# Reading an antibody interface on a Mesorhizobium DUF3805 protein

The target was a DUF3805 domain-containing protein from Mesorhizobium: MIVQFHGITFDAPIGWEDVTDDLPGRSPPTLAKASDAGGALQFSIAKYRSGEKPNANFEALRSFMTEFCRNNFIDVERIFTTEFGDVMCVGVSSQTTDQTFSAWYLSDGSDFAFVTYLAQGDEYDLIDEELGEAREIISSISFG

The starting binder was an antibody Fv, with heavy and light variable domains: VH: QVQLQESGPGLVKPSETLSLTCTVSGFSASTNDVHWVRQAPGKGLEWLGVIYSKGRTKYNTPFTSRLTISVDTSKNQFSLKLSSVTAADTAVYYCARGRFHFLEHWGQGTLVTVSS VL: EIVLTQSPDFQSVTPKEKVTITCRASQSVNLLLHWYQQKPDQSPKLLIKHVEKLASGIPSRFSGSGSGTDFTLTINSLEAEDAATYYCQQSYRSPWTFGQGTKLEIK

Modelled complex:
Amino acid sequence: MIVQFHGITFDAPIGWEDVTDDLPGRSPPTLAKASDAGGALQFSIAKYRSGEKPNANFEALRSFMTEFCRNNFIDVERIFTTEFGDVMCVGVSSQTTDQTFSAWYLSDGSDFAFVTYLAQGDEYDLIDEELGEAREIISSISFG
Amino acid sequence: QVQLQESGPGLVKPSETLSLTCTVSGFSASTNDVHWVRQAPGKGLEWLGVIYSKGRTKYNTPFTSRLTISVDTSKNQFSLKLSSVTAADTAVYYCARGRFHFLEHWGQGTLVTVSS
Amino acid sequence: EIVLTQSPDFQSVTPKEKVTITCRASQSVNLLLHWYQQKPDQSPKLLIKHVEKLASGIPSRFSGSGSGTDFTLTINSLEAEDAATYYCQQSYRSPWTFGQGTKLEIK
């Protein structure tokens, strides 16, 4: 199902909902399934509007992700790069005994998104299925 | 409008199996969690377990050997079976719709008494 | 399992007074803490979700706060209809657990 969400567009599997209003008022835009593992995608989106065009590239995205990983004690060797059509992506995944985390920096050169998936607990089969659906969402992001 | 309704026998003999049905409307069993919670007379709430939308279950530790939660998505019905009951299993039993970590809607509850 | 301890267990209160109920978790539950109201002979009702967000239809005299291990439910200007038992509930780890409950009665 094609979804418009805070200035980006993506294809979401059945059961994913905007749950931002269920969270404290300072929470970033948040997408989650009504059911399943209870993990959530959170979005930080920056749209180019005026001034100097950002000209984001893979080197910039990888640098941002490298700094994020260092600040959060994630092994930088887990960083990967890919692309989905015109959208560059630099991502990372990490799983500990009590949480599962993934993060993605995405850009089409002008617009930018940082997206995280976080699920608490040790129900890894449910979490891994939900994260698979989250990755489908990430792979379909369009900045318009 | 979301509704949940528990049903089943109010009296169950010791050592037998307690069997309850939760009939739901206003949401689909295929896209929502249903939780079971019970409350012994005059006591607090006790989480029994959950069935997730894809049919997987999780049970509170004391109940893992006796509890079965299931769903019939064609009937929008959930079931709870608790085997080998004793007087300690006398309680009001609730089904509740889980959504994003909280129990949003609750059934009326049904009292089950375990007695000879 | 995560134990939730509420305080007080029971309180008799005068209408229009401010009431504070606390919930302490045995380990951090981040923001995955919710409150339910149960009136006599009724089902529990969701009151507050994710620490501070009021459920639909809940009066603004109710509020929640806290994070991590220490959480508070506040009722500003108590009304007679607020006589009930209040439960906190965590969803950070399975099994989900409830506090033992706090019963409020009106003087």

The site was largely acidic. One stretch of the target ran from Glu17 through Asp21 and Asp22 to Gly25, and another included Asp122, Glu123, Asp125 and Glu129. The target also offered a loop from Ala34 to Gly38 and a nonpolar patch around Val19, Leu23 and Ala32.

Antibody residues are marked heavy or light and numbered sequentially along each chain. Every structure and binding effect described here was predicted by computation, not measured.

## Heavy CDR3 and its neighbours

Round 1 made the replacement heavy Phe100Gln, removing a ring that lay against target Val19, Leu23, Ala32 and Ala40. The predicted outcome was a large decline in binding. The variant could not be placed reliably on the target, probably because a polar amide was a poor substitute for a ring on that nonpolar patch.

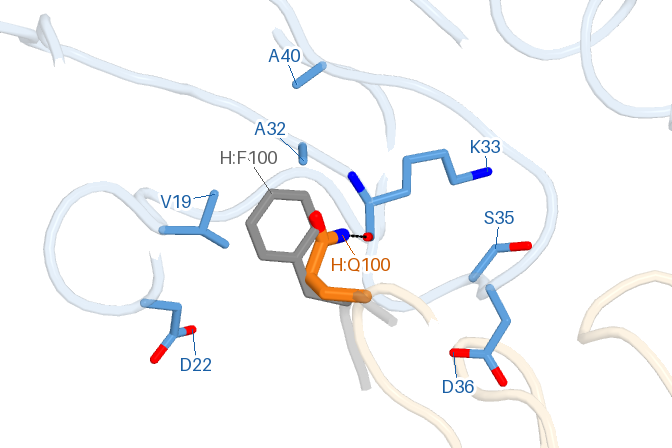
Heavy Phe100Gln is shown near target Val19, Ala32 and Ala40, with the old side chain gray, the new one orange and target residues blue. The close-ups each come from a single predicted structure, whose polar contacts are dashed; only those that persist from model to model count as bonds in the text.

Round 2 tried heavy Gly98Arg, where the glycine only grazed target Ala34. Predicted binding went up, and the replacement was kept. The arginine hydrogen-bonded to the backbone of target Ser35, while heavy Arg56 shifted its packing from target Leu126 to Glu123 and light Leu31 met target Pro24. Having a side chain that reached the loop may have helped seat the antibody.

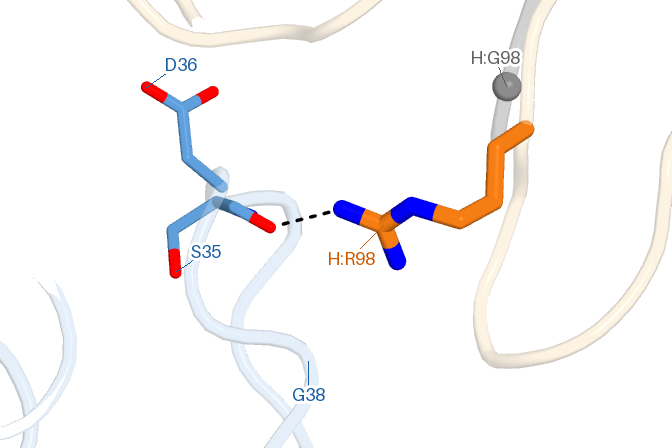
Heavy Gly98Arg is shown beside target Ser35, Asp36 and Gly38.

Round 3 combined heavy Ser53Lys in CDR2 with heavy Arg98Met. The serine had hydrogen-bonded to target Asp36, and the arginine to the backbone of target Ser35. The pair sharply reduced predicted affinity relative to the best design so far, and no dependable pose emerged. Lysine may have crowded the loop, and methionine lacked arginine's hydrogen-bond donors, but the two effects could not be separated.

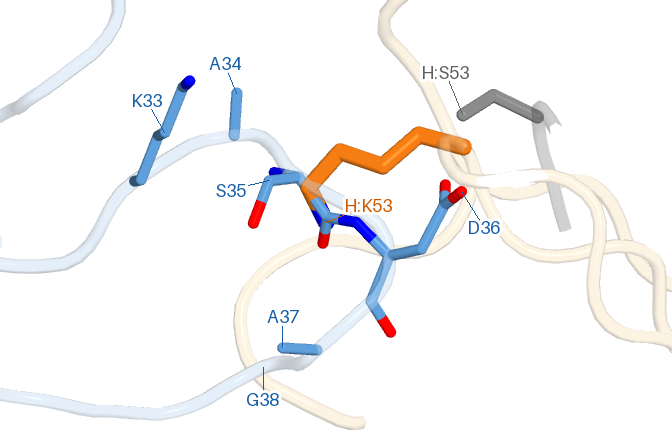
Heavy Ser53Lys is shown near target Ser35, Asp36 and Ala37, with the variant laid onto the earlier design's pose.

Round 4 paired heavy Arg99Lys with heavy Phe100Met. The arginine had formed salt bridges with target Glu17 and Asp22, next to the phenylalanine on its nonpolar patch. The modelled interface was plausibly far less stable afterwards, and its geometry was uncertain. Charge and hydrophobicity were both preserved, which suggested that shape or reach mattered at one or both positions.

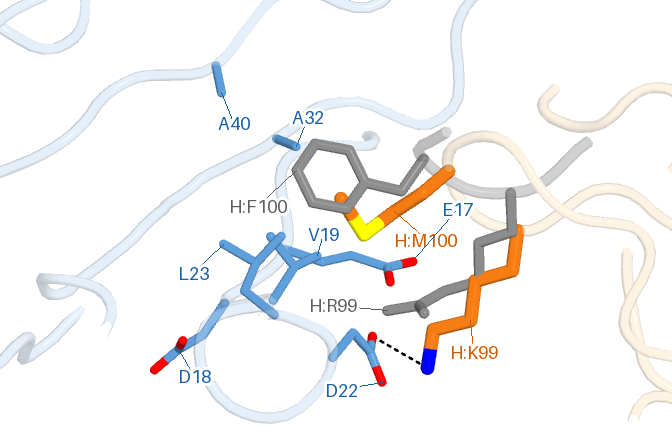
Heavy Arg99Lys and Phe100Met are shown with target Glu17, Val19, Asp22 and Leu23.

Round 5 introduced heavy Thr31Asp in CDR1 and heavy Arg98Leu. The threonine had brushed target Ala34 through Asp36, while the arginine bonded to the backbone of target Ser35. The computed effect on binding was about neutral, and neither replacement was kept. The leucine rested on target Asp36 and Ala37, heavy Asp31 used its backbone to bond to target Ser35, and heavy Asp33 gained hydrogen bonds to the loop. Arginine was evidently dispensable in this combination, perhaps because these contacts compensated.

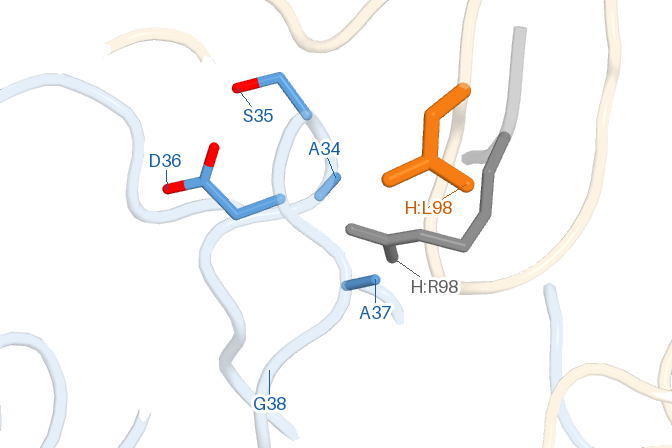
Heavy Arg98Leu is shown against the target loop from Ala34 to Gly38.

Round 6 tested heavy Phe100Ile alone, again replacing the ring on target Val19, Leu23, Ala32 and Ala40. This made for a much worse predicted binder, with no trustworthy placement. Hydrophobicity alone seemed insufficient: a short, branched isoleucine probably could not cover the patch as a flat ring did.

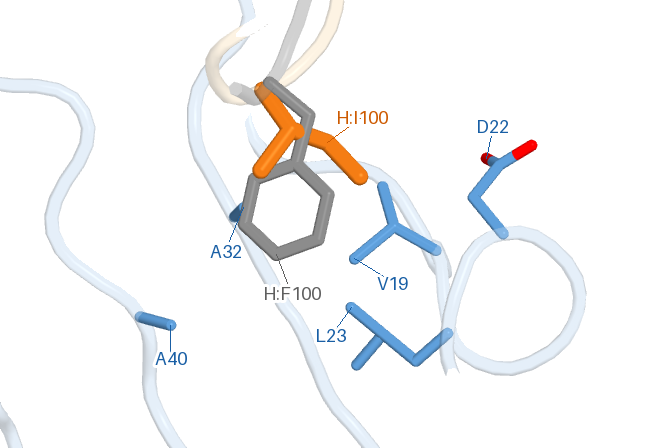
Heavy Phe100Ile is shown among target Val19, Leu23, Ala32 and Ala40.

## The light chain and the heavy CDRs along the acidic surface

Round 7 brought together heavy Arg99Lys and light Arg93Tyr. The heavy arginine had paired with target Glu17 and Asp22, and the light one with target Asp98. The result was a steep decline in predicted binding, without a pose firm enough to read contacts from. Tyrosine could not form a salt bridge, and lysine may have spanned the target's acids less well than arginine. Heavy Arg99Lys had now appeared in two poor variants, though never alone.

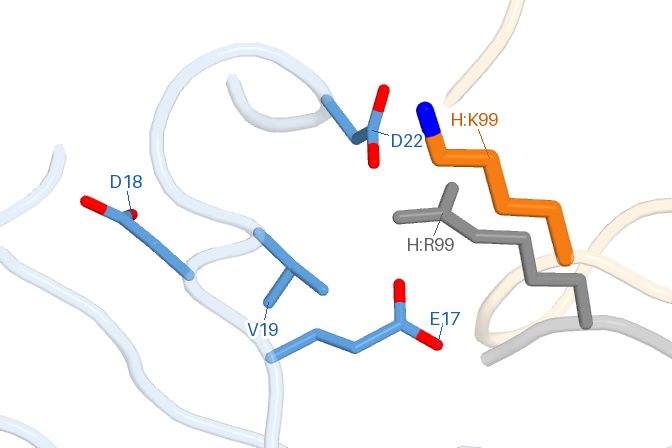
Heavy Arg99Lys is shown near target Glu17 and Asp22.

Round 8 tried heavy Lys58Arg and light Lys53Arg, each in its chain's CDR2. The heavy lysine had formed salt bridges with target Asp122 and Glu123. The light lysine had lain against target Asp21 and Asp22, bonding to the backbone of the former. Predicted binding rose greatly, and this became the best design so far.

Heavy Arg58 retained the salt bridges, while light Arg53 added packing against target Leu23 and a hydrogen bond to its backbone. Elsewhere, heavy Asp33 settled against target Ser35 and light Tyr92 against target Gln120. Arginine's broad guanidinium group plausibly suited these carboxylates and backbone carbonyls, although the credit belonged to the pair.

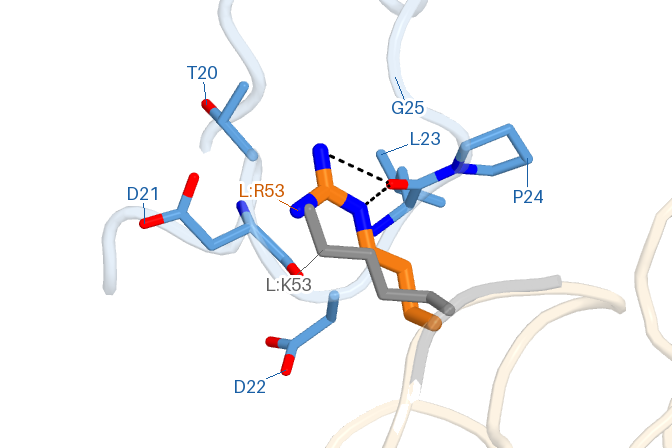
Light Lys53Arg is shown alongside target Asp21, Asp22 and Leu23.

Round 9 combined heavy Ser53Thr with heavy Arg98Lys. The serine had hydrogen-bonded to target Asp36, and the arginine by now touched target Ser35 and bonded to the backbone from Ala34 to Asp36. These replacements enhanced predicted affinity, and both were carried forward.

Threonine preserved the serine's hydrogen bonds and also pressed against target Asp36. Lysine bonded only to the backbone of that aspartate, and heavy His101 gained packing on target Gly38. A snugger fit around the loop may have outweighed the lost hydrogen bonds, but neither replacement was tested alone.

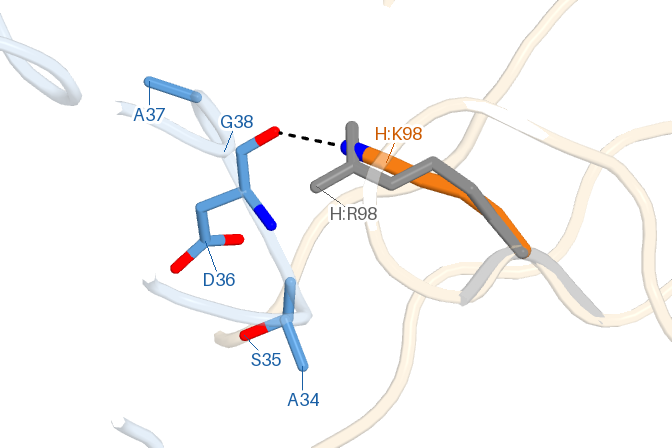
Heavy Arg98Lys is shown beside the target loop from Ala34 to Gly38.

Round 10 paired heavy Phe100Ile with the reversion light Arg53Lys. The phenylalanine had covered target Val19, Leu23 and Ala32 and shared a backbone hydrogen bond with target Ala34. The arginine had lain along target Asp21 through Leu23. The modelled interface was plausibly much less stable than in the best design so far, and no reliable arrangement was found. Round 6 suggested that the isoleucine could explain this by itself, leaving the reversion's cost unknown.

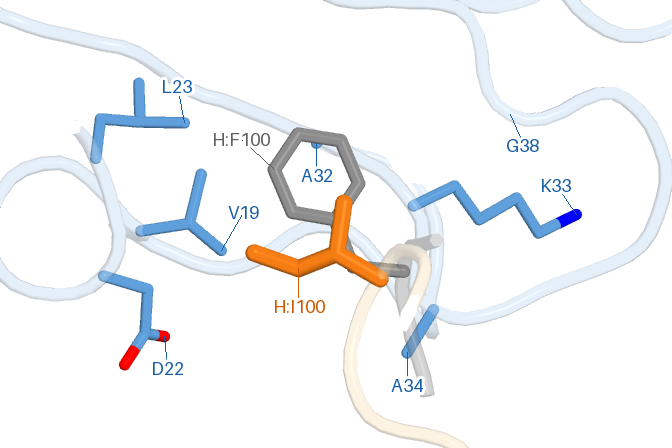
Heavy Phe100Ile is shown with target Val19, Leu23, Ala32 and Ala34.

Round 11 tested heavy Arg56Gln, where the arginine formed salt bridges with target Glu123 and Asp125. The effect on predicted binding was roughly neutral, so arginine stayed. Glutamine gave up those bridges and only skimmed target Leu126. Salt bridges near solvent often barely repay the cost of shedding water, which may have been the case here.

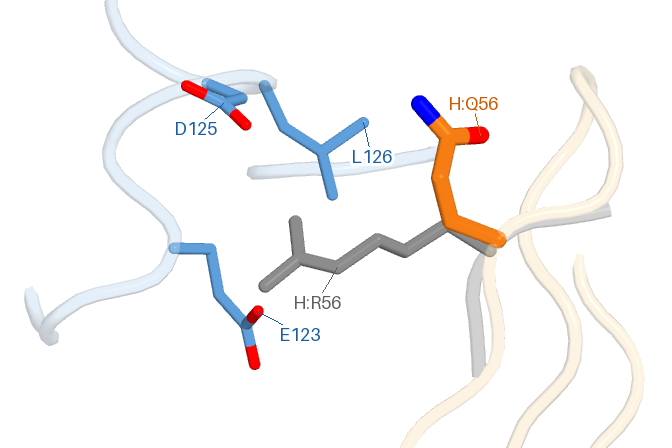
Heavy Arg56Gln is shown near target Glu123, Asp125 and Leu126.

## Around the nonpolar patch and the target's Asp36 loop

Round 12 combined heavy Lys98Arg with heavy Phe100Tyr. The lysine had bonded to the backbone of target Asp36, and the phenylalanine had occupied the nonpolar patch. Against the target, the pair made for a far worse predicted binder.

Arginine kept the backbone bond and touched target Ser35. Tyrosine still met target Val19 and Ala32 but lost Leu23 and the backbone bond to Ala34. Returning to arginine may have undone part of round 9's gain, but earlier designs had accommodated it, so the likelier cause was the tyrosine's hydroxyl displacing the ring.

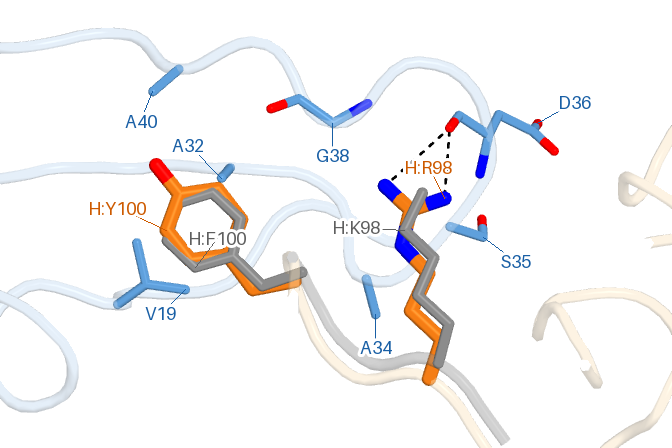
Heavy Phe100Tyr and Lys98Arg are shown with target Val19, Ala32, Ser35 and Asp36.

Round 13 made the replacement light Arg53Trp, where the arginine ran along target Asp21, Asp22 and Leu23 and bonded to the leucine's backbone. The computed outcome was a large decline in binding. Tryptophan sat on target Leu23 and Pro24, without the hydrogen bond or the aspartate contacts. Across the interface, heavy Arg56 lost its bridge to target Glu123, and heavy Arg58 its bridge to target Asp122. The bulky, neutral ring probably matched this acidic stretch poorly and may have shifted the whole antibody.

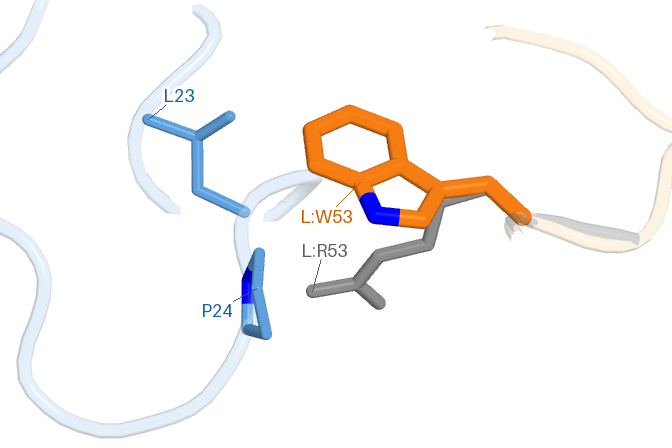
Light Arg53Trp is shown by target Leu23 and Pro24, with the old binder laid onto the new pose.

Round 14 tried heavy Asp33Lys. The aspartate had touched target Ser35 and bonded to the backbone of target Asp36, close to that residue's own negative charge. Predicted binding went down, and the replacement was dropped. Lysine did form a salt bridge with target Asp36, but heavy Tyr52 lost its packing there and heavy Thr53 its backbone hydrogen bond. Heavy Arg56 also parted from target Glu123. Reversing the charge apparently cost more in surrounding contacts than it gained.

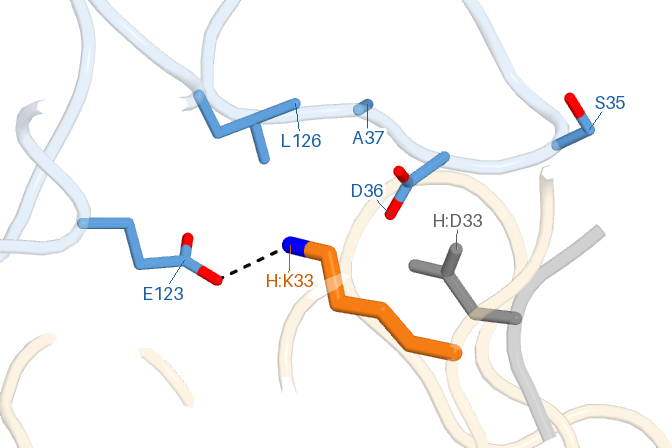
Heavy Asp33Lys is shown with target Ser35, Asp36, Ala37 and Glu123.

## The whole interface

The best design overall came from round 9 and carried heavy Ser53Thr, Lys58Arg and Gly98Lys together with light Lys53Arg. It had a confidently modelled interface and was predicted to bind far better than the starting antibody.

Its sequence was: VH: QVQLQESGPGLVKPSETLSLTCTVSGFSASTNDVHWVRQAPGKGLEWLGVIYTKGRTRYNTPFTSRLTISVDTSKNQFSLKLSSVTAADTAVYYCARKRFHFLEHWGQGTLVTVSS VL: EIVLTQSPDFQSVTPKEKVTITCRASQSVNLLLHWYQQKPDQSPKLLIKHVERLASGIPSRFSGSGSGTDFTLTINSLEAEDAATYYCQQSYRSPWTFGQGTKLEIK

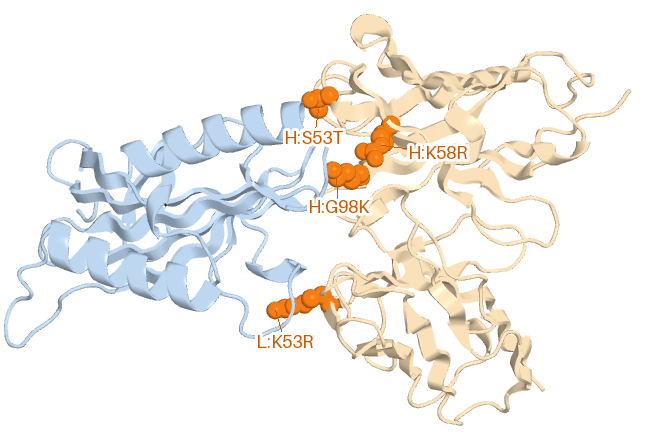
The final complex is shown with the target pale blue, the binder pale orange and the side chains that differ from the start as orange spheres.

The predictions favored phenylalanine at heavy 100, lying on target Val19, Leu23 and Ala32. Every variant that replaced it fared far worse. At the target's Asp36 loop, they favored a side chain long enough to make contact from heavy 98, with lysine doing best alongside a small, hydrogen-bonding threonine at heavy 53. Aspartate was preferred to lysine at heavy 33.

On the acidic stretches, the predictions favored arginines at heavy 58 and light 53 as a pair, and probably arginine at heavy 99, whereas heavy 56 tolerated losing its charge. They argued against a bulky aromatic at light 53, against assuming that similar side chains are interchangeable in heavy CDR3, and against adding a salt bridge at the expense of the contacts already holding the loop.